# Fitting a nanobody to an Alicyclobacillus thioesterase domain protein

A surface that mixes hydrophobic and polar side chains asks two things of a binder: cover the greasy parts, and supply partners for the polar groups that lose their water in the process. The site on this target, a thioesterase domain-containing protein from Alicyclobacillus, is such a surface. Its strands carry leucines and a methionine among glutamines and charged residues, with acidic loops alongside.

Target: MRFILQPLDQFLGFQYQRLSSARVLILLQLKPIHFNSVGVVHGGIISTMVDVAMSNLVEADENGVQRAVTTDLHTTFVTGATGEMLAAEASIVKQGRRLMYAECEVRNDQDQLVARSVGTFFMKQTE

Starting nanobody (VHH, 113 residues): DVQLQASGGGSVQAGGSLRLSCVASQNLRDLAYMGWYRQVPGSQRERVALITEEATLYAGSVEGRFTISRDNAKNSIYLQMNNLKPEDSAVYYCRARKRGDYWGQGTQVTVSS

Co-folded model of the target and the binder:
């Protein structure tokens, strides 16, 4: 099943795994560029990570173009992230005809919950 | 539940090699990822390597020396450890992620100078 192809993901170092038709994993090896001025992972990196993870719950088209777009994303930052790795696991909560509701949890090397997110995605027409 | 059995630990001199094995009780394709962690007494477990069907990740301290691999037919992952150093001495644990975390029993690796 195809993933969305976009340069930002490669620049940030995201690695994808489709776990099932309803579950996606993003792995990130942490590098200095991911950290903010106080020494924890930048909230924007985490927000991008969860958006990418949930967006990939919808298989991309043959050219790697996404078939759904984010309409709402709410991320709760539970603990400042440090260490060498983050894992984002996204799951479909509800798949409607035009809207998909999804959730995502981000955990570190020690399986501590770093962030929890929910999102709504609008399904593009394929006409 | 995922049950994990790790093996292959032992004692070697610095510069030597060891290969760890971990057998899962489920098809590896049903797991989000697997990996190797290690722990020195008094410290937290640290990630050594992770593997999915598509990707591998390594801790900076082992990159270039250790190689993680998987064999779906045998429901197994492996850690080939080359050019071992005394600081690699630890108890090594196999981990599997599905919905929750599952850990194998540790296997001791001891590297003498």
């Amino acid at each position: 099943m195809r993933f969305i192809l976009q340069p930002l993901d490669q620049f940030l170092g995201f690695q994808y795994q489709r776990l099932s038709s309803a579950r996606v994993l993003i792995l990130l090896q942490l590098k200095p560029i991911h950290f903010n001025s106080v020494g924890v992972v930048h909230g924007g990196i985490i927000s991008t990570m969860v958006d990418v993870a949930m967006s990939n719950l919808v298989e991309a088209d043959e050219n790697g173009v996404q078939r759904a777009v984010t309409t709402d994303l709410h991320t709760t930052f539970v603990t400042g992230a440090t260490g060498e790795m983050l894992a984002a696991e996204a799951s479909i909560v509800k798949q409607g005809r035009r809207l998909m509701y999804a959730e995502c949890e981000v955990r570190n090397d020690q399986d501590q919950l770093v962030a929890r997110s929910v999102g709504t995605f609008f399904m593009k027409q394929t006409e | 539940d995922v049950q994990l059995q790790a093996s292959g630990g032992g004692s070697v001199q610095a510069g030597g090699s060891l290969r760890l094995s971990c057998v899962a009780s489920q098809n590896l394709r049903d797991l989000a990822y697997m990996g190797w962690y290690r722990q020195v007494p008094g410290s937290q477990r640290e990630r050594v390597a992770l593997i999915t069907e598509e990707a591998t990740l390594y801790a900076g301290s082992v990159e270039g020396r250790f190689t993680i691999s998987r064999d779906n037919a045998k429901n197994s992952i492996y850690l080939q450890m080359n050019n071992l150093k005394p600081e690699d001495s630890a108890v090594y644990y196999c981990r599997a992620r599905k919905r929750g975390d599952y850990w194998g029993q540790g296997t001791q690796v001891t590297v003498s100078s």

Numbering runs sequentially along each chain and follows no antibody scheme. All structures and outcomes here are model predictions, and none comes from an experiment.

In the starting model, binder A32 and Y33 in CDR1 rest on target L19 and L25. CDR2 lies along target Q15, Q17, L27 and Q29. Binder R47, in the framework, pairs with target D109, while R95 and R97 in CDR3 pair with target D111. Each candidate is made from the working design, the best one so far, and compared with it.

## A32Y and E54K

Computed binding for A32Y with E54K is essentially unaltered, and the starting sequence remains the working design.

The pose shifts. Binder Y32 leaves target L19 to lie against L25 and A87 and hydrogen bond to E89. Binder K54 loses the backbone hydrogen bond to target Q17 and only grazes Q15, but binder R29 and L31 form backbone bonds to Q17 instead. Gains and losses may cancel, though the effects of the substitutions cannot be separated.

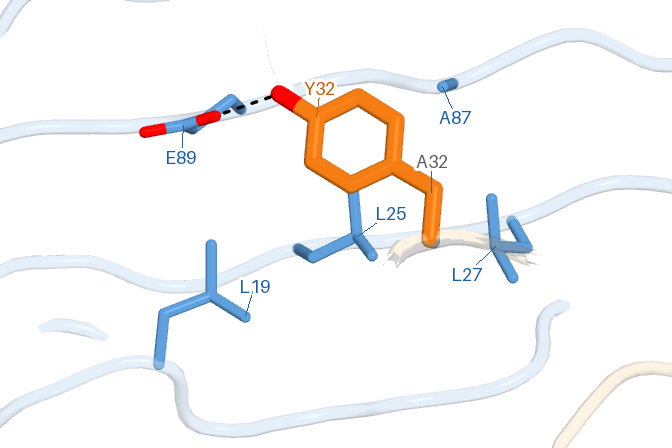
A32Y near target L19, L25, A87 and E89, with the old binder laid onto the new pose, the old side chain gray, the new one orange and target residues blue. Here and below, any dashes link polar atoms that lie close in one sampled model; the text counts only contacts that most of the models share.

## A32N and R97K

With A32N and R97K, the binder is predicted to grip the target better, and this candidate becomes the working design.

Binder N32 keeps alanine's contact with target L19 and adds hydrogen bonds to R23 and E89. An amide both accepts and donates, which suits neighbors of opposite charge. Binder K97 retains the salt bridge to target D111, loses the one to E89 and, in this model, sits clear of the positive R107. Either substitution could account for the gain.

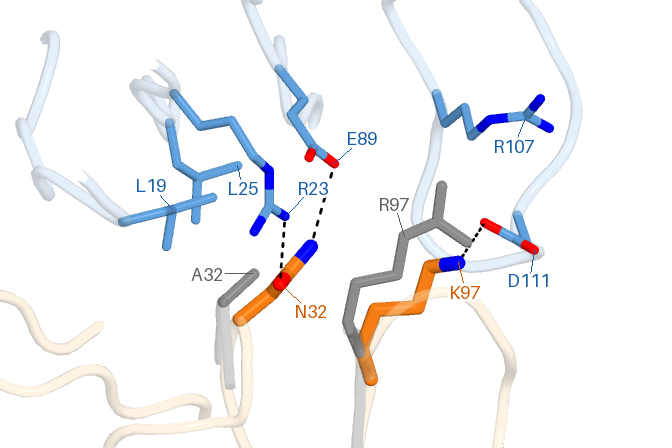
A32N and R97K with target L19, R23, E89, R107 and D111.

## A55I

Checked in silico, A55I looks like a large upgrade, and it joins the working design.

Binder A55 touches only target Q15, whereas isoleucine reaches across Q15, Y16, Q17 and L27. Binder Y58 also recovers a backbone hydrogen bond to target Q29. The branched hydrocarbon probably fills space that alanine leaves open, covering both leucine and the nonpolar portions of polar residues.

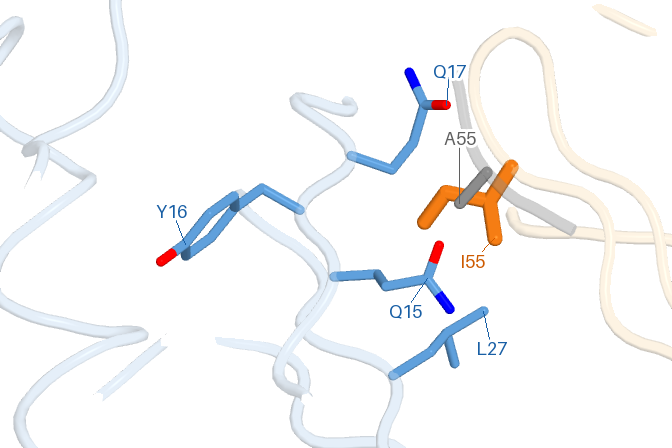
A55I beside target Q15, Y16, Q17 and L27.

## I55T

I55T is expected to impair binding severely, so the working design keeps I55.

Threonine touches and hydrogen bonds to target Q15 but gives up Y16, Q17 and L27. Binder E53 loses its backbone bond to target Q17 too. Threonine branches like isoleucine but is shorter and polar, and its hydrogen bond apparently cannot repay the lost packing.

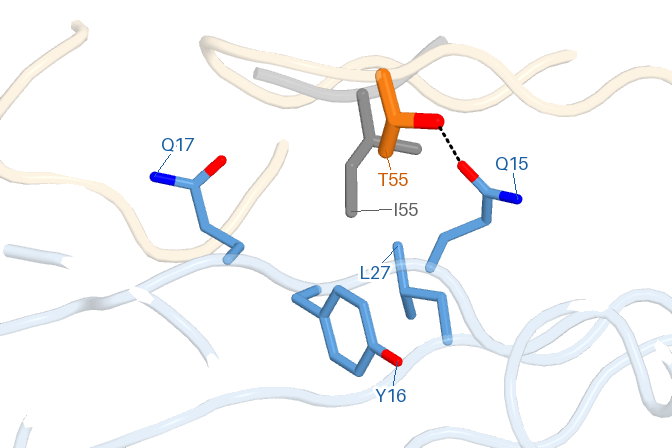
I55T beside target Q15, Y16, Q17 and L27.

## E54D

The computed result for E54D is tighter binding, and the substitution is carried forward.

Binder E54 already lies against target Q17 and makes a backbone hydrogen bond to it. Aspartate preserves these contacts and adds a side-chain hydrogen bond, plausibly because the shorter chain places its carboxylate at a better distance from the glutamine amide. Elsewhere, binder R47 gains a salt bridge with target E84.

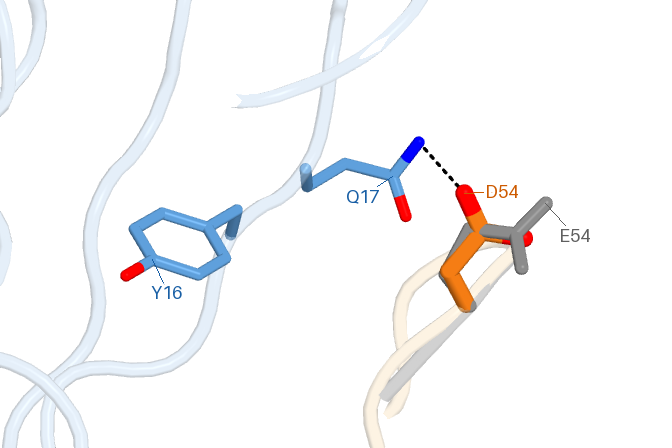
E54D with target Y16 and Q17.

## R29F and N32D

With R29F and N32D, the modelled grip is worse, and neither is kept.

Binder position 29 has no lasting contact with the target as either arginine or phenylalanine. Binder D32 stays on target L19 and forms a salt bridge with R23, but it puts a negative charge beside E89, where asparagine offers a hydrogen bond. Repulsion is a reasonable suspect, although this pair alone cannot establish it.

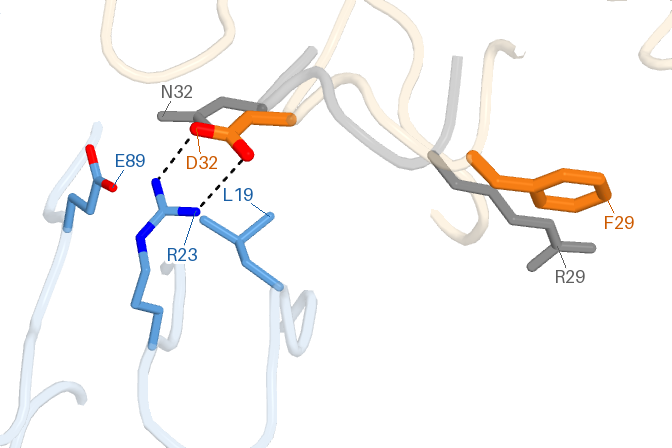
N32D and R29F, drawn with target L19, R23 and E89.

## D101S

In silico, D101S looks like a wash, and the working design keeps D101.

Serine replaces a like-charge approach to target D111 with a hydrogen bond. However, binder R95 loses its bond to the backbone of target D109, and binder Y37 switches from that residue's side chain to its backbone. The rearrangement may offset any local benefit.

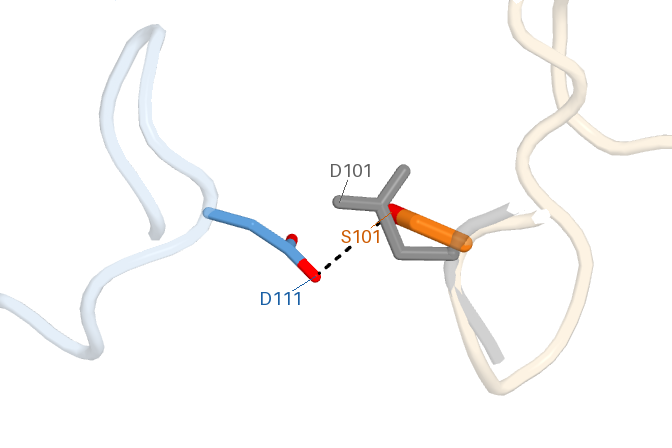
D101S next to target D111.

## N32Y

N32Y probably impairs binding, according to the model, and is set aside.

Binder Y32 lies against target L19 and E89 and still hydrogen bonds to E89, but asparagine's bond to target R23 is gone. New contacts from binder L50 and L57 to target M85 do not rescue the candidate. Satisfying both charged neighbors seems more useful here than adding aromatic surface.

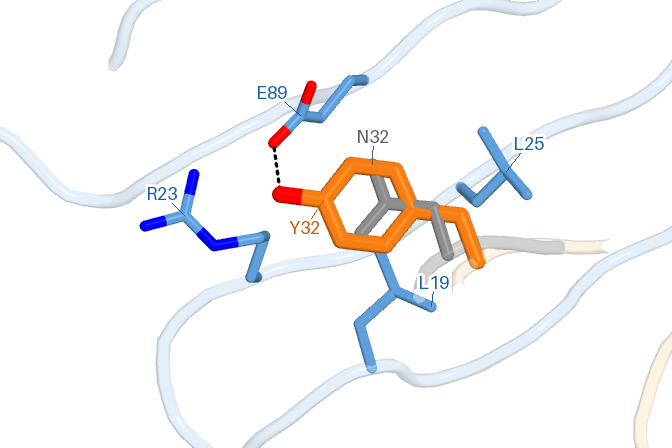
N32Y among target L19, R23, L25 and E89.

## N32W and D54S

Binding is computed to be weaker for N32W with D54S, and the working design is unchanged.

Binder W32 covers target L19 and E89 without asparagine's hydrogen bonds to R23 and E89. Binder S54 keeps the hydrogen bonding to target Q17 but no longer packs against it. Binder R99 also comes near the like-charged target R23, and binder R47 loses its bridge to target E84. Either substitution, or both, may be responsible.

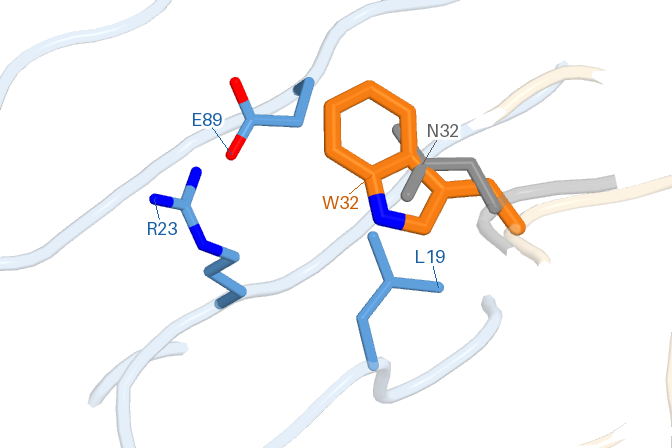
N32W among target L19, R23 and E89.

## T52N

With T52N, the binder is predicted to grip far worse, so T52 stays.

Binder T52 both hydrogen bonds to target Q17 and packs against it. The asparagine candidate yields no reliable pose, so there are no new contacts to explain the loss. One possibility is that this position needs threonine's compact pairing of hydroxyl and methyl groups, which a longer amide cannot reproduce.

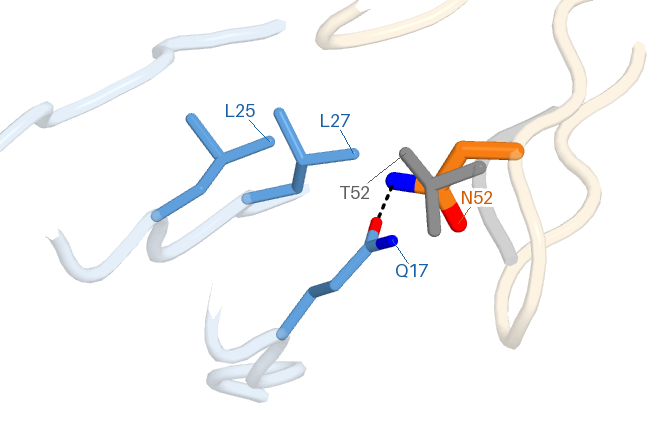
T52N with target Q17, L25 and L27.

## I55Y

Checked computationally, I55Y looks like a major downgrade and is dropped.

Isoleucine's fit against target Q15, Y16, Q17 and L27 gives way to a complex that cannot be placed with confidence. The rigid tyrosine ring may be too large for the space, but no dependable structure confirms this.

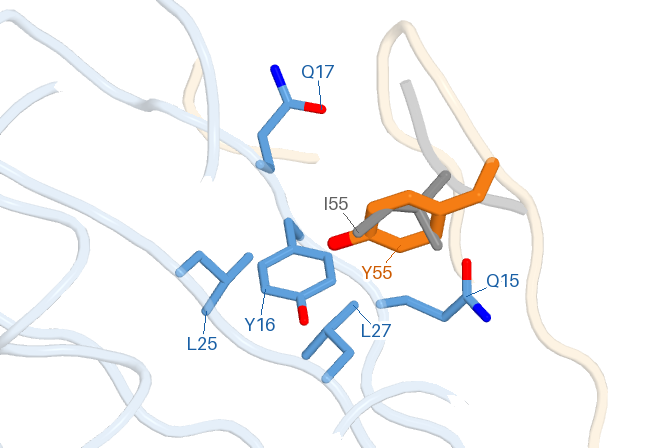
I55Y with target Q15, Y16, Q17, L25 and L27.

## N32D

N32D alone is likely to impair binding, as modelled, and N32 is retained.

Binder D32 again bridges to target R23 while facing the negative E89, and binder Y37 and R95 lose their hydrogen bonds to target D109. The substitution is therefore unfavorable even without R29F. Aspartate is nearly the same shape as asparagine, which points to its charge and the missing donor as the cause.

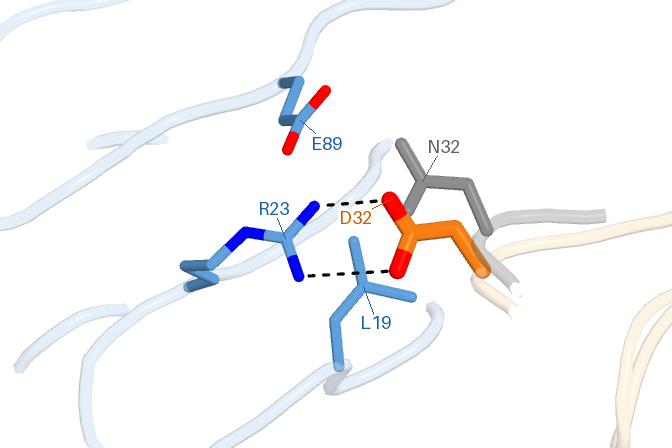
N32D among target L19, R23 and E89.

## L50M

The calculation for L50M gives weaker binding, and the working design keeps L50.

Binder L50 only brushes target L27 and M85, while methionine settles against both. Binder Y37, however, loses its hydrogen bond to target D109. That loss, or the cost of ordering a flexible side chain, might outweigh the packing, but the contacts do not clearly explain the result.

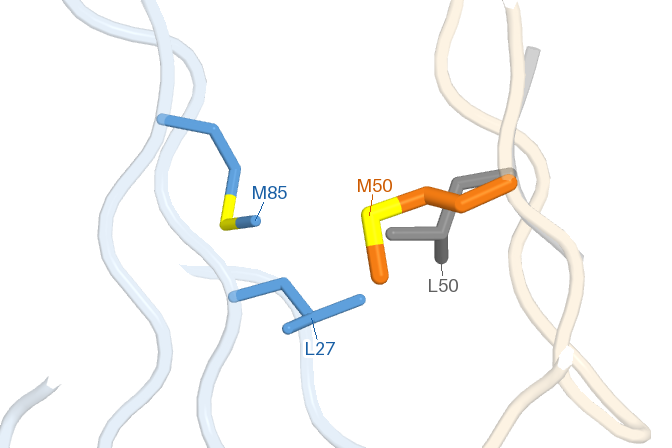
L50M facing target L27 and M85.

## L57P

With L57P, the predicted grip is much worse, and the candidate is discarded.

Proline keeps leucine's contact with target L27 and adds M85. The losses lie elsewhere: binder I55 leaves target Y16, and binder Y37 and R47 lose their links to target D109 and E84, respectively. Proline restricts the backbone and removes its NH, so it may distort the segment that positions I55.

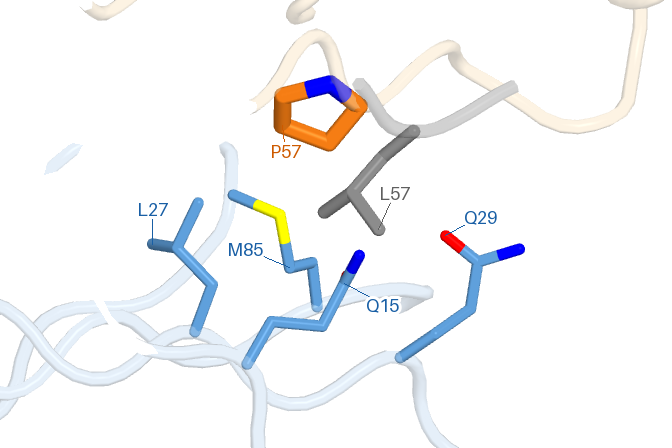
L57P with target Q15, L27, Q29 and M85.

## I55R

Tested in silico, I55R looks like a steep downgrade, and I55 remains.

No trustworthy pose emerges to compare with isoleucine's packing on target Q15, Y16, Q17 and L27. Arginine is long and costly to strip of water, which presumably suits this patch poorly. Together with alanine, threonine and tyrosine, it suggests a need for a medium-sized nonpolar side chain.

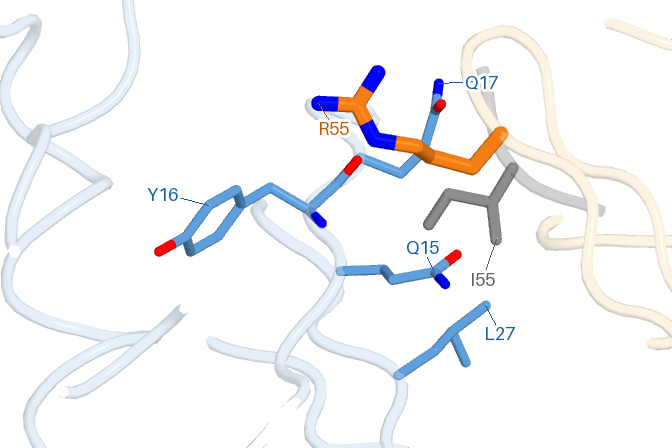
I55R beside target Q15, Y16, Q17 and L27.

## Y33W

Y33W is expected to make little difference to binding and is not adopted.

In the working design, binder Y33 only skims target L25, and tryptophan makes similarly light contact with L25 and M85. Binder L50 and L57 gain packing on target M85, while binder R45 and R47 lose some contacts with the target loops. The larger ring appears to bring no net benefit.

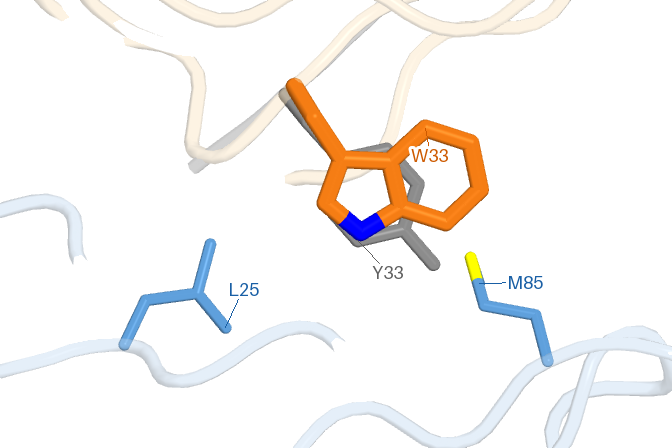
Y33W near target L25 and M85.

## D101K

Computed binding for D101K is about the same, so the working design stands.

Lysine removes the like-charge pairing with target D111 and rests against it without forming a salt bridge. Binder Y37 and R95 change their bonding to target D109 as they do with serine. Negative, neutral and positive residues fare alike at binder position 101, suggesting that its charge matters little overall.

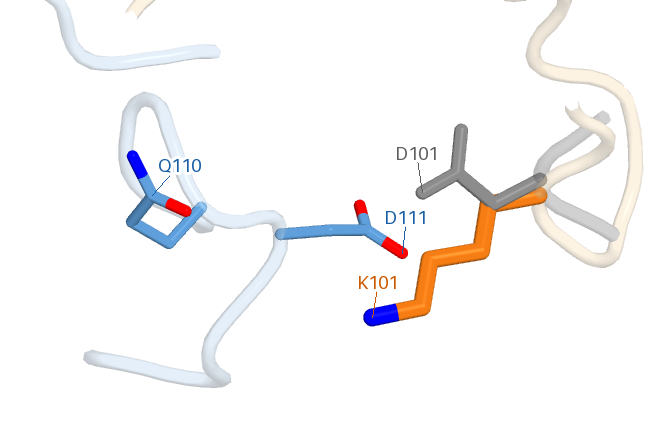
D101K next to target Q110 and D111.

## The final design: A32N, E54D, A55I and R97K

The best design carries these four substitutions. It is predicted to bind far better than the starting nanobody, and its interface is modelled with confidence.

Final sequence: DVQLQASGGGSVQAGGSLRLSCVASQNLRDLNYMGWYRQVPGSQRERVALITEDITLYAGSVEGRFTISRDNAKNSIYLQMNNLKPEDSAVYYCRAKKRGDYWGQGTQVTVSS

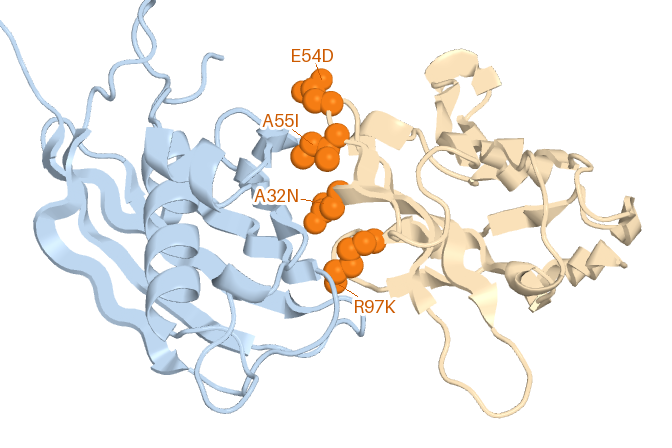
The whole final complex, with the target pale blue, the binder pale orange and the side chains that differ from the start as orange spheres.

## What this target wants from a binder

The predictions favor a closely fitted CDR2 above all. Binder position 55 does best with isoleucine, spread across target Q15, Y16, Q17 and L27. Compact polar residues, binder T52 and D54, combine packing with hydrogen bonds at target Q17, while binder L57 covers target L27. In CDR1, the preferred residue is a neutral amide, N32, which can bond to both target R23 and E89.

The target's acidic loops are met by binder Y37, R47 and R95 at D109, with R47 also reaching target E84 and binder K97 pairing with target D111. These contacts are present in the final model, but none of those binder positions is tested alone. Binder positions 33 and 101 tolerate the substitutions tried without gaining from them.

On the binder, the predictions argue against small, polar, aromatic or positively charged residues at 55, asparagine at 52 and proline at 57. They also disfavor, less sharply, methionine at 50 and an acid or a large ring in place of N32. An added contact or salt bridge is worth pursuing only if it also suits the neighboring charges and the surrounding fit.